# Nanobody substitutions against a bacterial biotin/lipoyl attachment domain-containing protein

Target sequence: MVEVRLPQLGDSVTKAVVTSWLKAEGDRVEKDEPLLEVTTDKVTVEVPAEVSGVLKEIVAKEGDHVRMDDVLCRIEEG

Starting nanobody, numbered sequentially along the chain: DVQLVESGGGLVQPGGSLRLSCAASESIFSRYQMAWYRQGPGEQRELVAVILSSGRTNYADSVKGRFTISRDNAKNMVYLLMSNLRPEDTAVYYCNRNFKGPWGQGTQVTVSS

The predicted pose of the binder on its target:
Amino acid sequence: MVEVRLPQLGDSVTKAVVTSWLKAEGDRVEKDEPLLEVTTDKVTVEVPAEVSGVLKEIVAKEGDHVRMDDVLCRIEEG
Amino acid sequence: DVQLVESGGGLVQPGGSLRLSCAASESIFSRYQMAWYRQGPGEQRELVAVILSSGRTNYADSVKGRFTISRDNAKNMVYLLMSNLRPEDTAVYYCNRNFKGPWGQGTQVTVSS
């Protein structure tokens, strides 16, 4: 399982809110495909898949506050 | 890996305008989000503008209303139009795909009278 976390959005950005999921558990995803949108204090960005595979588990749900170390989802590579 | 080359920087007076360009060595897929970062002297690199894969744009508060990110997928180009430039906008500007390395050399923008 590959764990997906927030990308580096800037040296001072450490947290965000999950604003929407673009994929569902069971969906096949491709590397670099957008999985969800997150919003920092000022900007909304997409979080891309790290690998191609199947999105197995959504850990951070819409509305959740997340930090850089938090797992957002898990992808079964392959 | 895609290679990104920034250009269009230069010396400009306060209140002036510049358009930065970001050229890709490979096609920039219309579905990839693209971003501009900047790093001032002795500063950390900060996110300035992003264009999402949907085409929606977002900006850091420090540049809202003055900077515009856009892209031309037919030309494999991303742009940053900077207006009403201020001395604090002085930095090396970098473009990036999906917030992933590697970083290019950047293009220097200097705003000084």

Every structure and every effect on binding described here comes from computation rather than experiment.

## CDR1 and the target's Asp32

The first mutant, Y32I, is predicted to be a better binder. The binder's Tyr32, in CDR1, rests against the target's Asp32, whereas isoleucine only grazes it. The ring is evidently dispensable, although the contacts do not explain the gain. This mutant becomes the incumbent, the best design so far and the parent of the next.

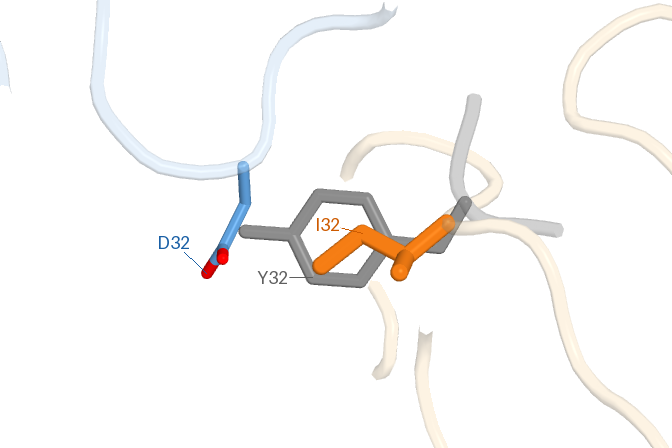
Y32I beside the target's Asp32, with the old side chain in gray, the new one in orange and target residues in blue. Throughout, dashed lines are the polar contacts of just the one model drawn; some don't hold up in repeat predictions, and the text doesn't count them.

## The surface around the target's Val45 and Glu46

Together, L52I and F99K render the modelled binder far less sticky toward the target. Leu52 in CDR2 lies against the target's Val45 and Glu46, and Phe99 in CDR3 covers its Pro7, Leu9 and Val45. The mutant has no reliable docked arrangement. A charged lysine on that nonpolar patch is a plausible cause, but the two effects cannot be separated.

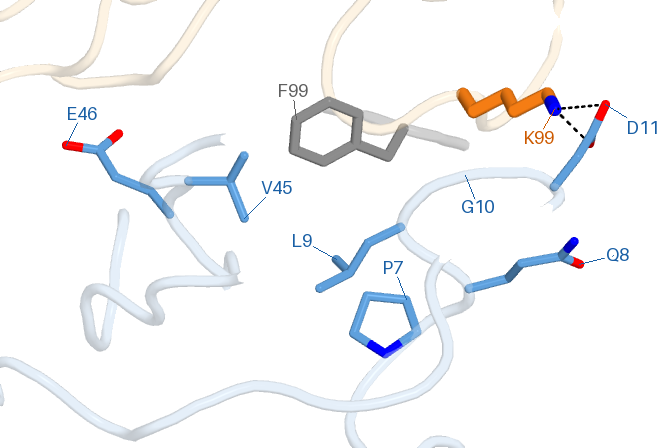
F99K with target residues Pro7 to Asp11, Val45 and Glu46.

The CDR2 pair V50F and S54L leaves the nanobody a weaker binder in the prediction. Phe50 extends valine's contact with the target's Val45 to Val43, while position 54 stays peripheral. The binder shifts, and its Tyr37, Gln44 and Asn58 lose interactions. The added bulk may be displacing it, though either substitution could be responsible.

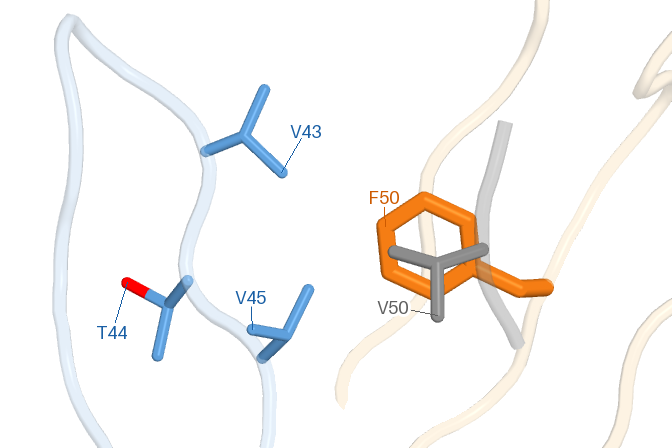
V50F with the target's Val43, Thr44 and Val45.

L52V, placed in the incumbent, is computed to be unfavorable to binding. Valine still meets the target's Glu46 but, being a carbon shorter, no longer reaches Val45. That lost hydrophobic contact probably accounts for the cost.

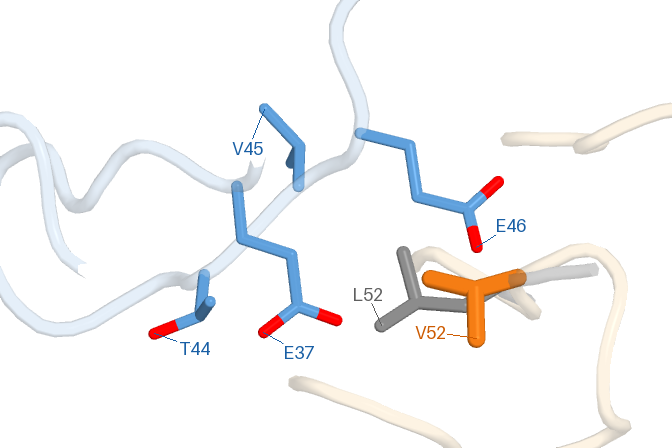
L52V with the target's Glu37 and Thr44 to Glu46.

Next comes N58D in CDR2, predicted to be a neutral change. Like asparagine, aspartate touches the target's Val43 and hydrogen-bonds to the Thr44 backbone, though it stops packing against Thr44. The similar shape seems to preserve most of the role, and the incumbent stands.

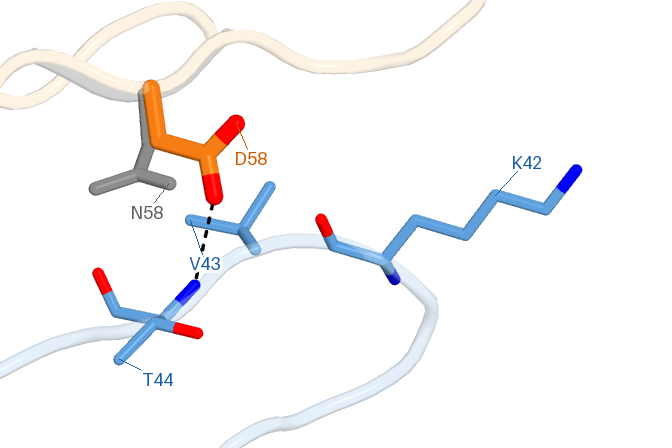
N58D with the target's Lys42, Val43 and Thr44.

In the model, L52N with N98L makes the binder much less sticky. Asn52 loses the target's Val45. In CDR3, Asn98 hydrogen-bonds to the target's Asp32 backbone and lies against Pro48, but leucine has no polar group for that bond and turns toward Leu9 and Val45. The binder's Lys100 also loses its salt bridge to Asp32. Both substitutions may contribute.

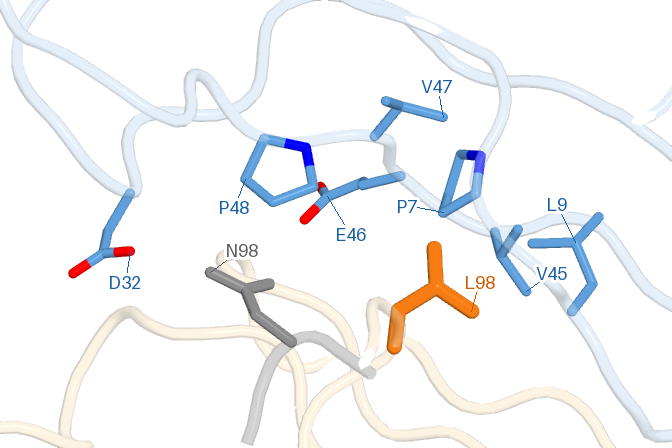
N98L with the target's Pro7, Leu9, Asp32 and Val45 to Pro48.

S53R is expected to give a far weaker binder. Ser53 in CDR2 hydrogen-bonds to the target's Glu46 through both backbone and side chain. Arginine might seem a natural partner for glutamate, but it loses these bonds and settles against Pro34. The site appears to need a short donor more than a positive charge.

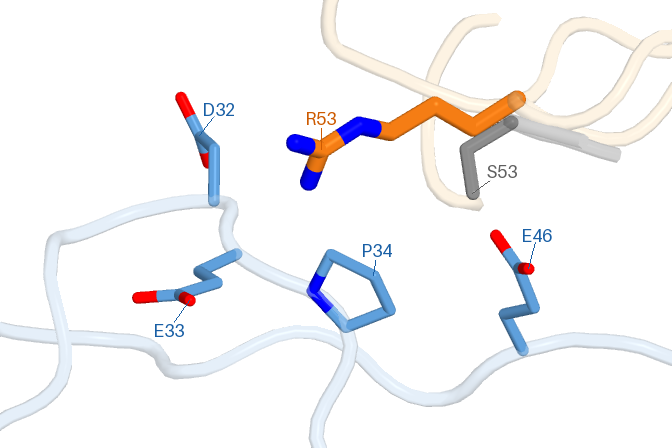
S53R with the target's Asp32, Glu33, Pro34 and Glu46.

## CDR3 and neighboring CDR2 positions

The CDR3 combination F99L and K100R appears, by computation, to favor binding. Leu99 keeps the target's Pro7 and Val45, gives up Leu9, and gains a main-chain hydrogen bond with Gln8. Arg100 retains lysine's salt bridges to the target's Asp32 and Glu50, hydrogen-bonds to the Pro48 backbone, and packs against Pro48 and Glu50. Its broad guanidinium group suits this mix of acids and backbone. Neither substitution can be credited alone, and both pass into the new incumbent.

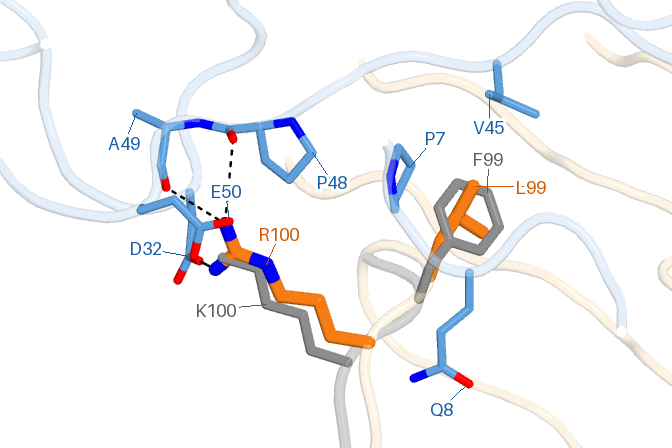
F99L and K100R with the target's Pro7, Gln8, Asp32, Val45 and Pro48 to Glu50.

For N98D, the prediction is a much worse binder. Aspartate still touches the target's Pro48, but it cannot donate asparagine's hydrogen bond to the Asp32 backbone, and it brings a negative charge near that acid. The neighboring Leu99 also loses its hold on Pro7 and Gln8, suggesting that Asn98 positions the loop.

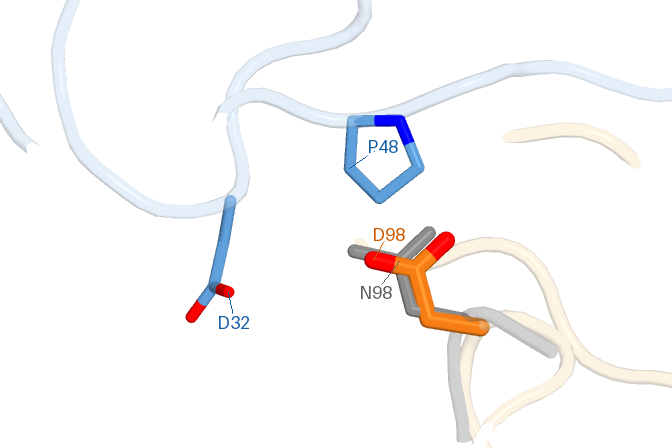
N98D with the target's Asp32 and Pro48.

V50L renders the binder far less sticky in the model. Val50 only brushes the target's Thr44 and Val45 in this incumbent, and leucine packs against Val45. However, the binder's Arg56 loses its salt bridge to Glu37, and Leu99 its bond to Gln8. As with phenylalanine, a larger side chain may gain local contact by disturbing the wider fit.

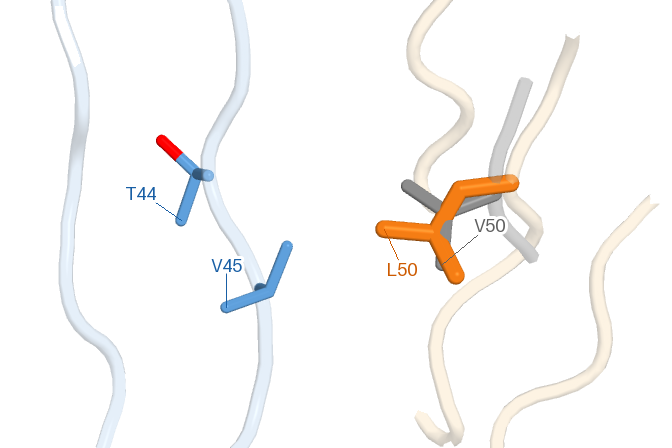
V50L with the target's Thr44 and Val45.

G101R leaves the nanobody a weaker predicted binder. Gly101 in CDR3 lies at the margin of the target's Gln8. Arginine finds no lasting partner, and the main-chain bond between Leu99 and Gln8 disappears. Glycine may permit a loop shape that arginine disfavors.

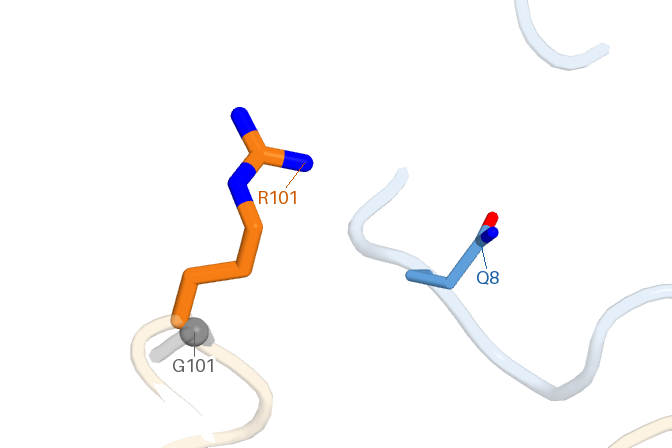
G101R with the target's Gln8.

N58D, placed in the present incumbent, is computed to be favorable to binding. Locally it behaves as before, keeping the target's Val43 and the Thr44 backbone bond. The gains lie elsewhere: the binder's Val50 packs against Val45, and the Leu99 backbone and framework Trp103 form new hydrogen bonds to Gln8. A substitution that was neutral before the CDR3 changes thus seems to depend on its background. Asp58 is carried forward.

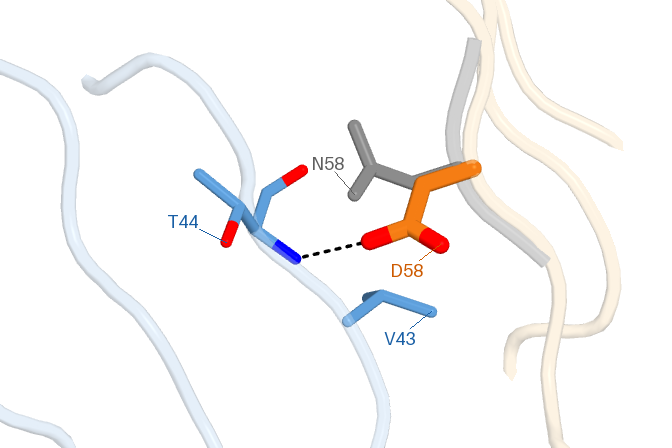
N58D with the target's Val43 and Thr44.

The N98S mutant is predicted to bind much more weakly. Serine is polar but apparently too short, since it loses the bond to the target's Asp32 backbone and scarcely reaches Pro48. The binder's Tyr37 and Leu99 also lose hydrogen bonds with the Gln8 backbone. Both the length and the donor group of asparagine seem to matter.

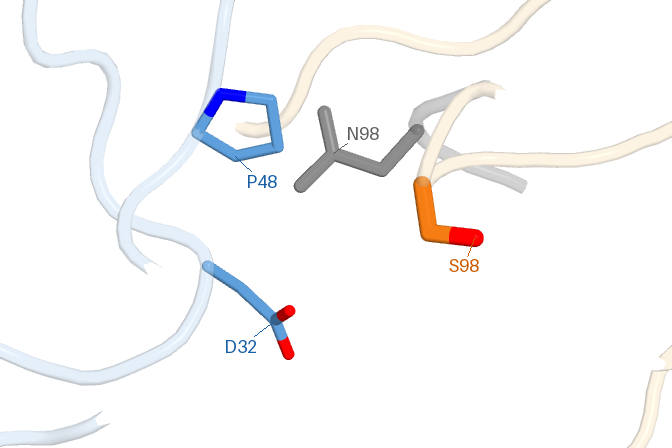
N98S with the target's Asp32 and Pro48.

## Positions facing the target's Val43 to Glu46 and Pro7 to Asp11

L52V now leaves the modelled binder about as sticky as the incumbent. Valine again loses the target's Val45, and framework Leu47 loses Val43. This time, however, the binder's Arg56 engages Thr44 and its Asp61 packs against Lys42, which may compensate. The incumbent keeps Leu52.

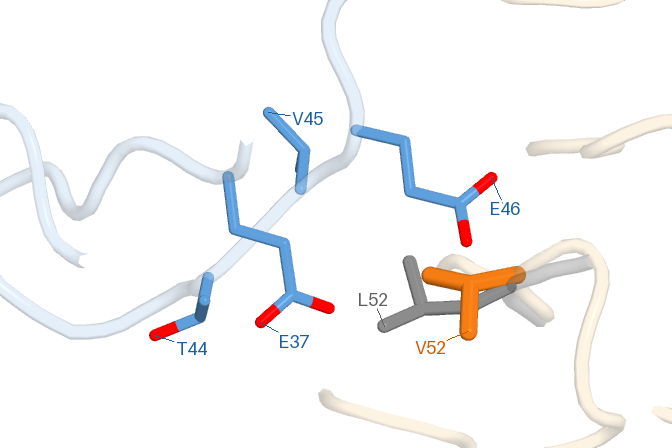
L52V with the target's Glu37 and Thr44 to Glu46.

L52S gives a far weaker binder in the prediction. Like valine, serine keeps the target's Glu46 and loses Val45, but Tyr37 and Leu99 also lose their bonds with the Gln8 backbone. The comparison suggests that position 52 needs some nonpolar bulk, even when that bulk falls short of Val45.

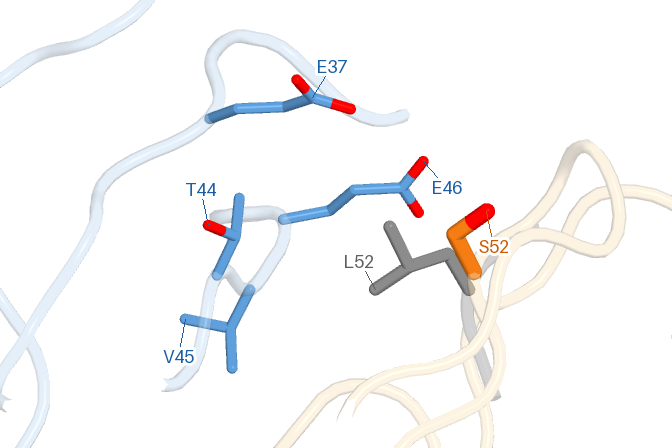
L52S with the target's Glu37 and Thr44 to Glu46.

Placed in the incumbent, S54N and L99V are computed to be strongly unfavorable. Position 54 merely skims the target's Glu46 with either residue. Val99 touches Leu9 in place of Pro7 and Val45, and both it and Trp103 lose their hydrogen bonds to Gln8. The shorter, β-branched valine is the likelier cause, although it is not tested alone.

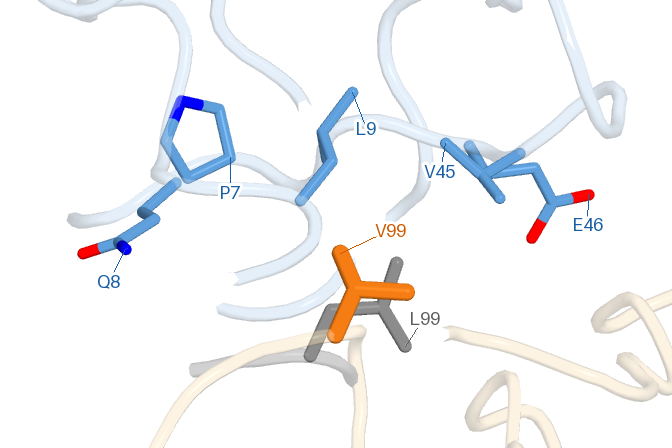
L99V with the target's Pro7 to Leu9, Val45 and Glu46.

The pair L52I and D58Y is predicted to make a much worse binder. Ile52 loses the target's Val45. Tyr58 lies against Val43 and Thr44 but lacks the backbone hydrogen bond that both aspartate and asparagine make. Leu99 also releases Gln8. Ring packing may be a poor replacement for that bond, but the loss cannot be assigned to one substitution.

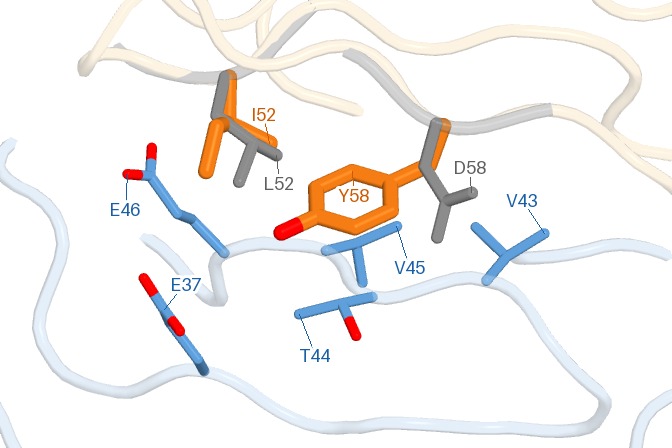
L52I and D58Y with the target's Glu37 and Val43 to Glu46.

L99Y renders the modelled binder far less sticky. Tyrosine abandons the target's Pro7 and Val45, stretches along Gln8 to Asp11, and hydrogen-bonds to Asp11. The binder shifts, and framework Tyr37 and Arg45 lose hydrogen bonds with Gln8 and Asp11, respectively. Since phenylalanine fits here in earlier designs, the hydroxyl may be drawing the ring off the nonpolar patch.

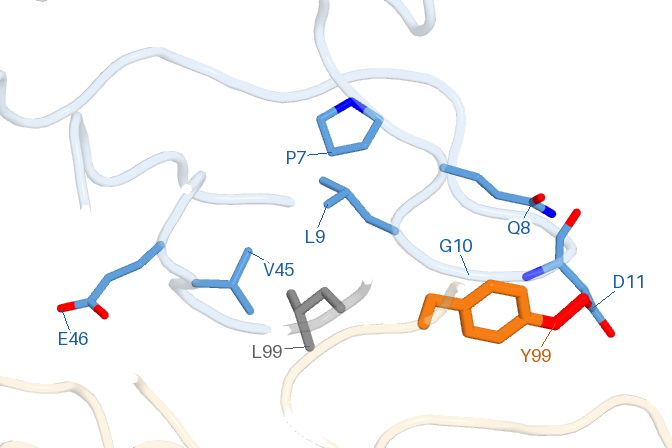
L99Y with the target's Pro7 to Asp11, Val45 and Glu46.

## What the target wants from a binder

The best design carries Y32I, N58D, F99L and K100R. It is predicted to bind far better than the starting nanobody, and its interface is modelled with confidence.

Final sequence: DVQLVESGGGLVQPGGSLRLSCAASESIFSRIQMAWYRQGPGEQRELVAVILSSGRTDYADSVKGRFTISRDNAKNMVYLLMSNLRPEDTAVYYCNRNLRGPWGQGTQVTVSS

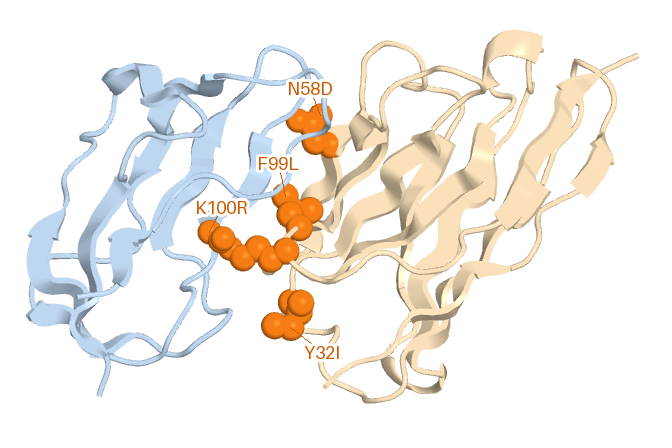
The final complex, with the target in pale blue, the binder in pale orange and the side chains that differ from the start as orange spheres.

The predictions favor moderately sized nonpolar side chains around the target's Val45: valine at binder position 50, leucine at 52, where valine is tolerated in one background, and leucine at 99, which also covers Pro7. In CDR1, they prefer isoleucine to tyrosine at 32.

Around this center, they favor short, well-placed hydrogen bonds: binder Ser53 to the target's Glu46, Asp58 to its Thr44 backbone, and Asn98 to its Asp32 backbone. Basic residues suit the acidic edge, with Arg97 pairing with the target's Asp32 and Arg100 with its Glu50. The target's Gln8 is held by the binder's Tyr37, Trp103 and Leu99 backbone, and many mutants predicted to be weaker lose part of this network, so it is worth preserving, along with Gly101.

The predictions argue against extra bulk at 50, small polar residues at 52, arginine at 53, tyrosine at 99 and any of the tested replacements for Asn98, including an acid beside the target's Asp32. A new local contact is seldom worth disturbing the hydrogen bonds that appear to seat the binder.